Student: The target is an archaeal DNA polymerase subunit beta, possibly just one domain: MVRRETLRKNFAFLEDRVLGILLYGSRVHESITSRSDNDICIVIGRRDPSLMQEIYEAVWRTIDVRGLNLDVKVFEELPLHIQVSIIHHHELLLSKNTSDLYEYFYMYRKRWKDQKHRQKLSKEEKQRLLRK

The starting binder is a nanobody, numbered sequentially rather than by an antibody scheme: QVQLQESGGGLVQAGGSLRLSCAASGTSFRFNLMGWYRQAPGKERELVAGITSRGVTFYADSVKSRFTISRDNAKNTVYLQMNSLKPEDTAVYYCAATGPGSLTFQYWGQGTQVTVSS

Structure prediction before any mutation:
Amino acid sequence: MVRRETLRKNFAFLEDRVLGILLYGSRVHESITSRSDNDICIVIGRRDPSLMQEIYEAVWRTIDVRGLNLDVKVFEELPLHIQVSIIHHHELLLSKNTSDLYEYFYMYRKRWKDQKHRQKLSKEEKQRLLRK
Amino acid sequence: QVQLQESGGGLVQAGGSLRLSCAASGTSFRFNLMGWYRQAPGKERELVAGITSRGVTFYADSVKSRFTISRDNAKNTVYLQMNSLKPEDTAVYYCAATGPGSLTFQYWGQGTQVTVSS
């Protein structure tokens, strides 16, 4: 098990280049039940290809993802329903400006509400999705 | 079940070239990252090259300028063109891939041997 302090040290080099780094539970990964001791989500804060390249390279070169048994995800690359789930259920590991992070999260929650308003599940489809 | 299958390995003389291919099957999603790792006898597995779904590439310093990674997103296939091969490049080469939004390589091929004779 990797302690939060160890995780903060390993990810500290990103603090000035990303909007936040989150720790979140395996409930977001319910379709992956075999492992996931430390689920990390990097919130870049924008869809800038050059910055994303820097972050990807920096993680590869700096963090022993395999040795620390980490599952590292990039927030901006995730489907919206997973993004919203992470927004609702996470622990903040690092963030230089929590207010900016919260404002960024608000945009995704707004998109989700708008998308849900346009999309409906039929009763039959909803019942097929439930596993009781 | 996701499966990755490498091909194109073999024996080659120093200075020669090889092209590795890795085809994916058993997936309904596009991988975020695809890449190549290698493991020489007595050494730890190391990153050789990676490529994002947007075509952004990364290389280990030891292979930069000699190796070129590319991918075909429609086929979920990744390629490694290896030029100017050296005996030090001798290793088992593994194809690897990450799931959507992930930087953690979850999917691995069985490996293909590359042997560079002097």
């Amino acid at each position: 098990m990797v302690r939060r302090e160890t995780l903060r040290k390993n990810f500290a080099f990103l603090e000035d280049r990303v909007l936040g780094i989150l720790l979140y539970g395996s409930r977001v990964h319910e379709s992956i039940t075999s492992r996931s001791d430390n689920d990390i989500c990097i919130v870049i804060g924008r869809r800038d290809p050059s910055l994303m390249q820097e972050i990807y390279e920096a993680v590869w070169r700096t963090i022993d993802v395999r040795g620390l048994n980490l599952d590292v995800k990039v927030f901006e690359e995730l489907p919206l329903h997973i993004q919203v789930s992470i927004i609702h259920h996470h622990e903040l590991l690092l963030s230089k400006n929590t207010s900016d992070l919260y404002e960024y999260f608000y945009m995704y929650r707004k998109r989700w509400k708008d998308q849900k308003h346009r999309q409906k599940l039929s009763k039959e489809e909803k019942q097929r999705l439930l596993r009781k | 079940q996701v499966q990755l299958q490498e091909s194109g390995g073999g024996l080659v003389q120093a200075g020669g070239s090889l092209r590795l291919s890795c085809a994916a099957s058993g997936t309904s999603f596009r991988f975020n990252l695809m890449g190549w790792y290698r493991q020489a006898p007595g050494k730890e597995r190391e990153l050789v090259a990676g490529i994002t779904s947007r075509g952004v590439t990364f290389y280990a310093d030891s292979v930069k300028s000699r190796f070129t990674i590319s991918r075909d997103n429609a086929k979920n296939t990744v390629y490694l063109q290896m030029n100017s091969l050296k005996p030090e490049d001798t290793a088992v080469y593994y194809c690897a891939a990450t799931g959507p939004g992930s930087l953690t390589f979850q999917y691995w091929g069985q490996g293909t041997q590359v042997t560079v004779s002097s």

Where do they meet?

Tutor: On a helical face of the target bearing Gln53, Tyr56, Glu57 and Trp60, and along the neighbouring strand from Leu70 to Val74. Every structure and binding outcome here is computed, and none is measured.

Student: What would you expect from G50T in CDR2?

Tutor: Weaker binding, probably. The binder's Gly50 only grazes the target's Trp60, and with threonine no reliable pose emerges. There may be little room for a side chain.

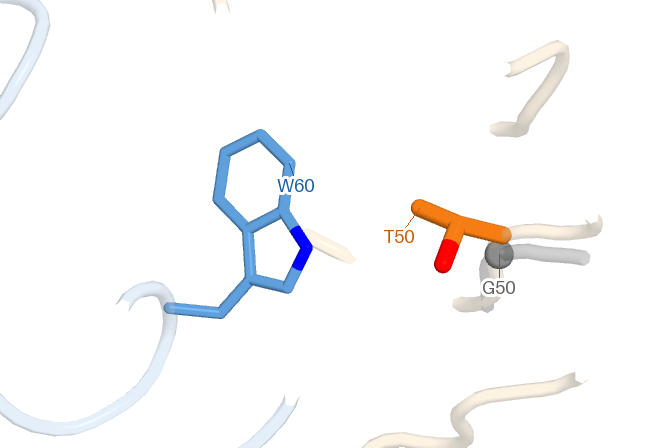
G50T beside the target's Trp60, with the old side chain gray, the new one orange and target residues blue. Only one of the repeated predictions is pictured each time, with dashes for its possible hydrogen bonds; the text counts only contacts that most of the models share.

Student: Assume L103Q in CDR3. Is binding predicted to drop?

Tutor: Yes, sharply. Leu103 rests against the target's Tyr56, Val72 and Val74 and shares a backbone hydrogen bond with Val72. Glutamine gives no dependable pose, plausibly because its polar amide suits that greasy patch poorly.

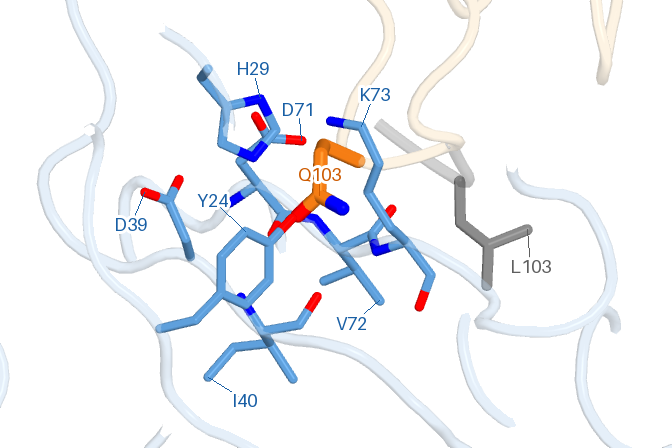
L103Q laid onto the earlier design's pose, with target residues including Asp71, Val72 and Lys73.

Student: Is F58E in CDR2 tighter or looser?

Tutor: Much looser, as predicted here. Phe58 covers the target's Gln53, Tyr56, Glu57 and Trp60, while the glutamate design cannot be placed confidently. It likely forfeits nonpolar packing and brings negative charge near Glu57.

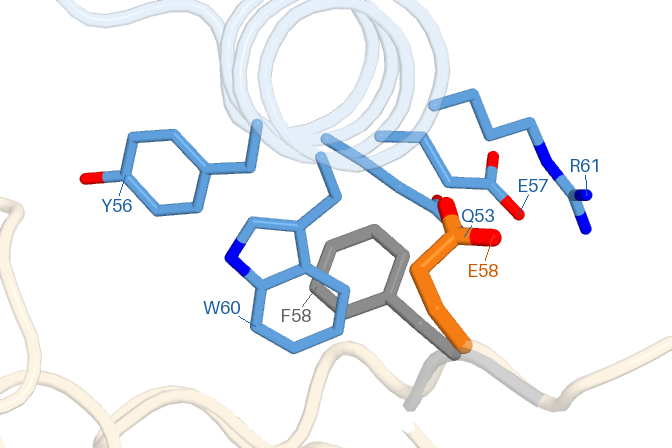
F58E laid onto the earlier design's pose, with the target's Gln53, Tyr56, Glu57, Trp60 and Arg61.

Student: What would you expect from G101Y in CDR3?

Tutor: Expect stronger binding. Glycine offers a backbone hydrogen bond to the target's Val74. Tyrosine instead lies against Lys73, Leu78 and Pro79, and covering that surface probably outweighs the lost bond. This becomes the best design so far.

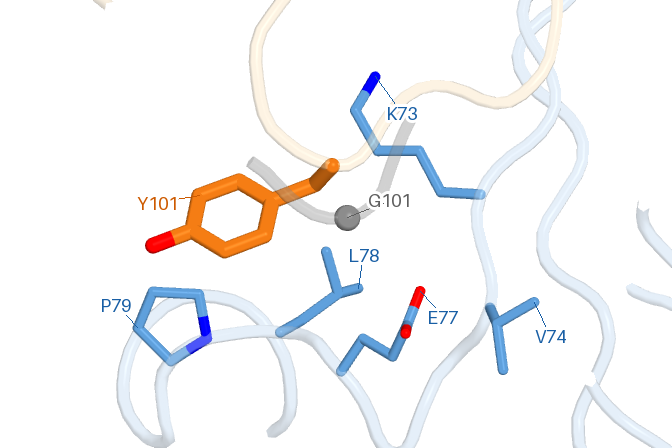
G101Y with the target's Lys73, Val74, Glu77, Leu78 and Pro79.

Student: Add L33N in CDR1. Is binding predicted to drop?

Tutor: No, it's predicted to rise greatly, and the swap stays. Leucine touches the target's Tyr56 and Trp60, asparagine only Trp60. The binder's Tyr37 gains a hydrogen bond to Trp60's backbone and its Arg54 a salt bridge with the target's Glu77, though some CDR3 contacts go. Perhaps shedding leucine's greasy bulk lets the surfaces settle differently.

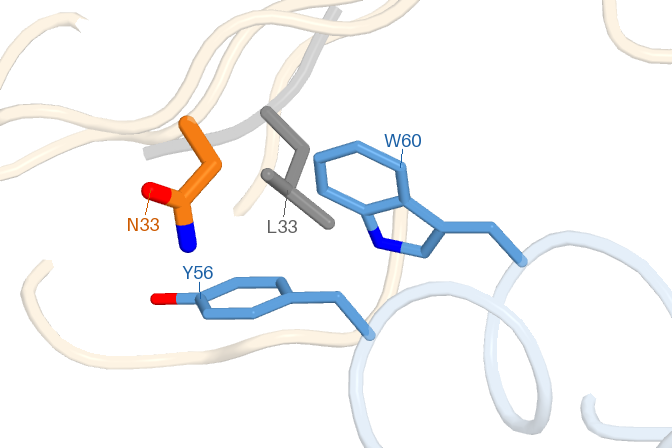
L33N with the target's Tyr56 and Trp60.

Student: Against the best design so far, is Y59F in CDR2 tighter or looser?

Tutor: Neither; predicted affinity is similar, so tyrosine stays. Both residues hydrogen-bond to the target's Arg61 through their backbone, which needs no hydroxyl.

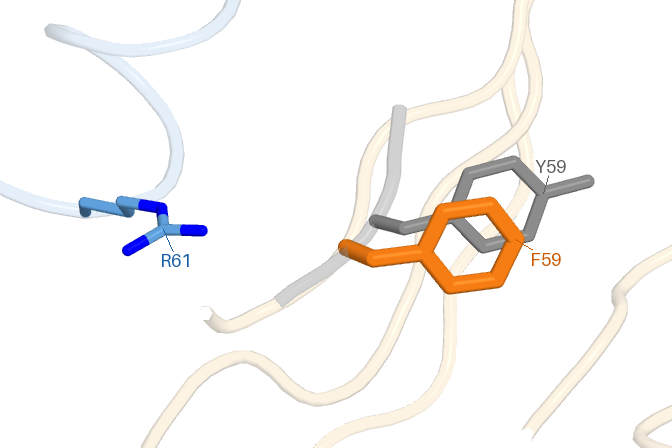
Y59F with the target's Arg61.

Student: What would you expect from G50R?

Tutor: Expect far weaker binding. Arginine merely brushes the target's Tyr56 and Trp60, while the binder's Asn33 and Tyr37 lose Trp60 and its Tyr59 loses Arg61. The long side chain seems to push its neighbours off the helix.

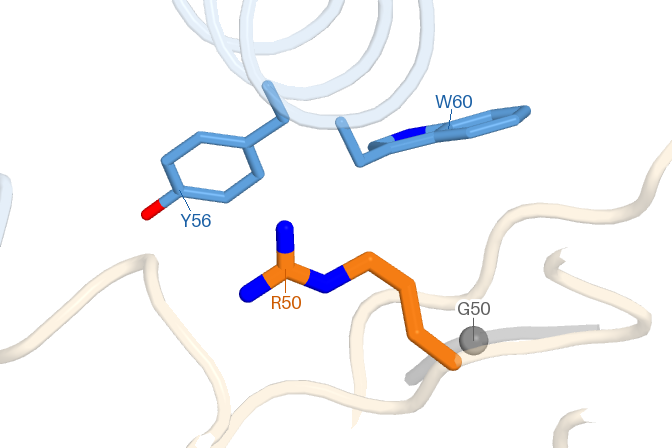
G50R with the target's Tyr56 and Trp60.

Student: Assume F58L, Y101K and S102D together. Is binding predicted to drop?

Tutor: Yes, steeply. Leu58 keeps only the target's Glu57 and Trp60, and Lys101 gives up the packing against Leu78 and Pro79. Ser102's hydrogen bond to the target's Asp71 becomes a like-charge encounter, although Asp102 does form a salt bridge with Lys73. No single swap can be blamed from this design.

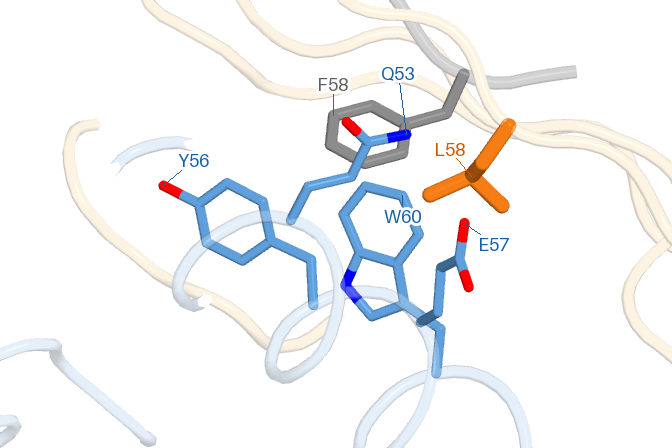
F58L with the target's Gln53, Tyr56, Glu57 and Trp60.

Student: Is the combination of I51R, F58N and T104F tighter or looser?

Tutor: Predicted to be far looser. Arg51, like isoleucine, hardly reaches the target's Trp60, and Asn58 loses Gln53 and Tyr56. Phe104 keeps the target's Val65 and Asp71 and adds Arg66, but lacks threonine's hydrogen bond to the Val72 backbone. Either loss could matter.

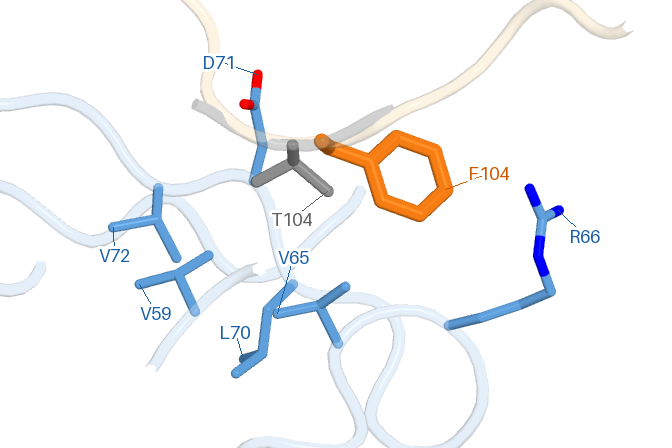
T104F with target residues including Val65, Arg66, Asp71 and Val72.

Student: What would you expect from G50Y?

Tutor: Weaker binding, likely. Tyrosine lies against the target's Tyr56, Glu57 and Trp60, where glycine has almost no contact, so the contacts alone don't explain it. Crowding would fit all three replacements.

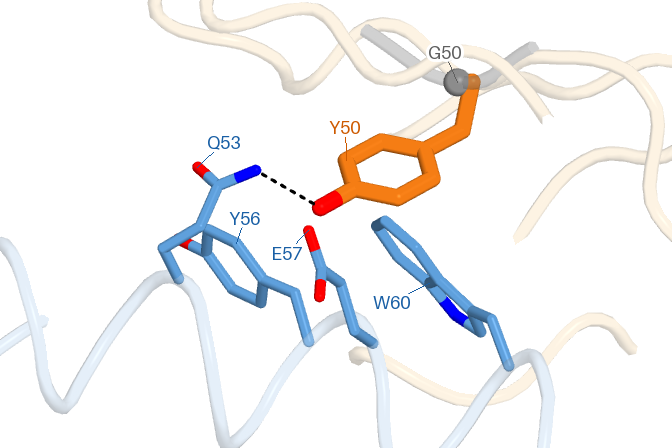
G50Y with the target's Gln53, Tyr56, Glu57 and Trp60.

Student: Assume F58L alone. Is binding predicted to drop?

Tutor: No, it's predicted to stay level, and Phe58 remains. Leucine reaches the same target residues, so a ring appears unnecessary. The earlier drop with Y101K and S102D therefore probably involves those swaps.

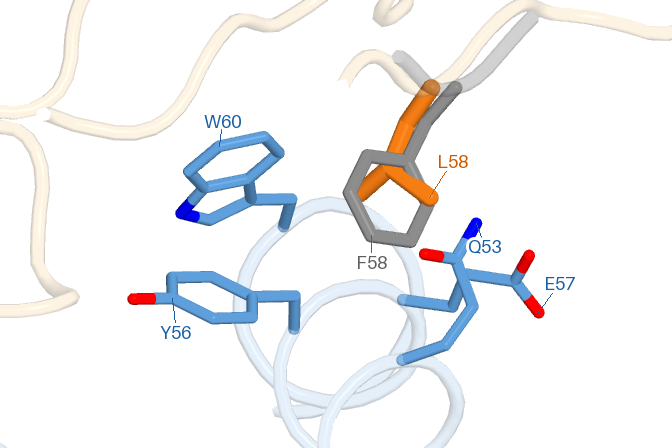
F58L alone with the target's Gln53, Tyr56, Glu57 and Trp60.

Student: With I51R, T52S and F58I, is the design tighter or looser?

Tutor: Tighter, by prediction, and all three are carried forward. Arg51 still just skims the target's Trp60, Ser52 keeps threonine's contact with Tyr56, and Ile58 holds Gln53, Glu57 and Trp60. The binder's Val56 now meets Tyr56 and its Arg54 leans on Glu77, while its Tyr59 loses the bond to Arg61. This design alone cannot apportion the credit.

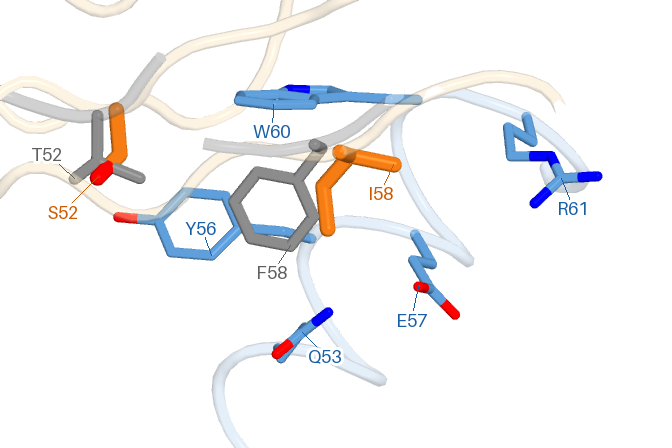
F58I and T52S with the target's Gln53, Tyr56, Glu57, Trp60 and Arg61.

Student: What would you expect from reverting just one, with I58F?

Tutor: Expect weaker binding. Phenylalanine keeps the target's Glu57 and Trp60 but trades Gln53 for Arg61. Isoleucine thus earns its place in this setting, perhaps because its compact shape fits the helix better.

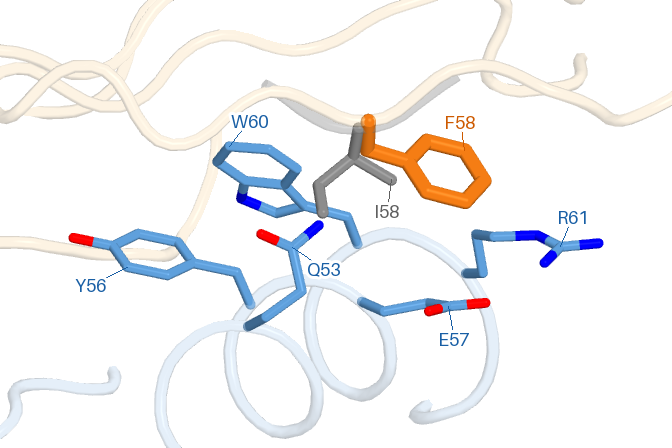
I58F with the target's Gln53, Tyr56, Glu57, Trp60 and Arg61.

Student: Assume V56S in CDR2. Is binding predicted to drop?

Tutor: No, it should stay about level, so valine is retained. Serine loses the target's Tyr56 and scarcely meets Gln53. Possibly in compensation, the binder's Thr57 backbone bonds to Gln53 and its Leu103 reaches the target's Met52.

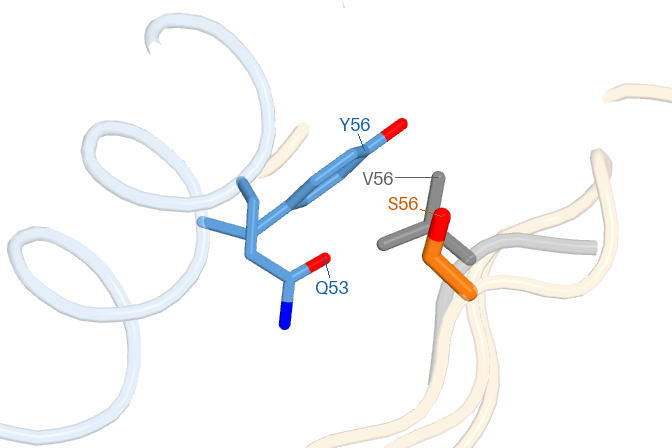
V56S with the target's Gln53 and Tyr56.

Student: Is the design with S52D, S102W and T104L tighter or looser?

Tutor: Predicted to be much looser, with no trustworthy pose. Ser52 sits against the target's Tyr56, while Ser102 and Thr104 hydrogen-bond to Asp71 and the Val72 backbone. Added charge, added bulk or the missing hydroxyls could each be responsible.

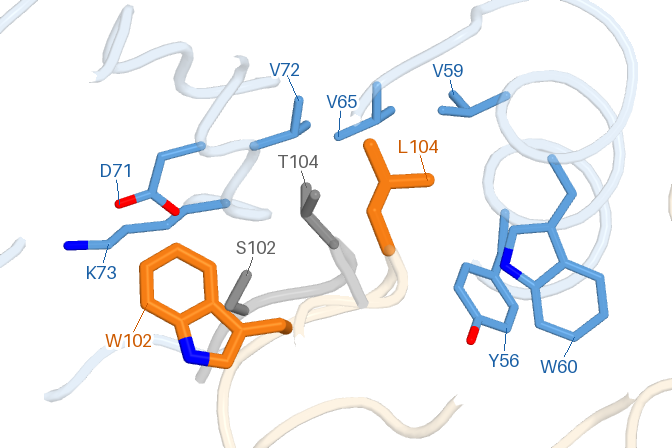
T104L and S102W with target residues including Val65, Asp71, Val72 and Lys73.

Student: What would you expect from N33S?

Tutor: Expect roughly unchanged binding, so asparagine stays. Serine also rests against the target's Trp60, suggesting that a small polar residue suffices and the amide is not essential.

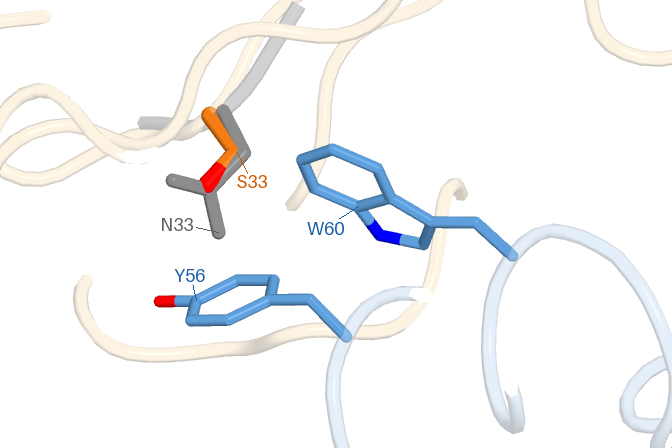
N33S with the target's Tyr56 and Trp60.

Student: Which design is best overall?

Tutor: The one carrying L33N, I51R, T52S, F58I and G101Y, predicted to bind far better than the start: QVQLQESGGGLVQAGGSLRLSCAASGTSFRFNNMGWYRQAPGKERELVAGRSSRGVTIYADSVKSRFTISRDNAKNTVYLQMNSLKPEDTAVYYCAATGPYSLTFQYWGQGTQVTVSS

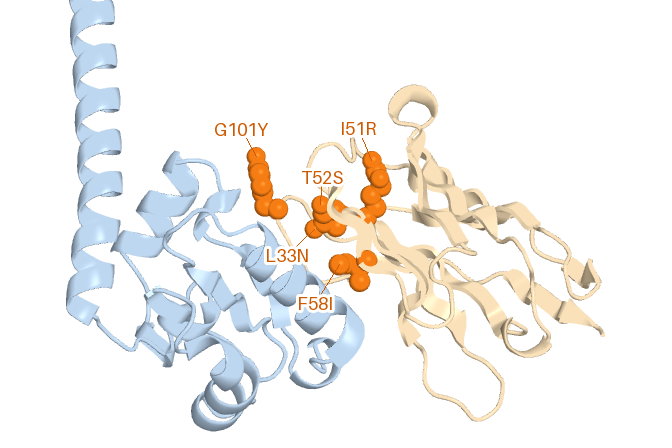
The final complex, with the target pale blue, the binder pale orange and side chains that differ from the start as orange spheres.

Student: What does this target want from a binder?

Tutor: The predictions favor close packing around the target's Tyr56 and Trp60. On the binder, that means a hydrophobic residue at 58, with isoleucine ahead of phenylalanine in the final setting, a small polar residue at 33 and glycine at 50. In CDR3, they favor tyrosine at 101 against the target's Leu78 and Pro79, and leucine at 103 on the patch around Val72 and Val74. Ser102 and Thr104 supply hydrogen bonds to the target's strand and look worth keeping, though neither is changed alone. Binder positions 56 and 59 tolerate the swaps tried. Avoid larger residues at 50, negative charge at 58 and a polar replacement such as glutamine at 103.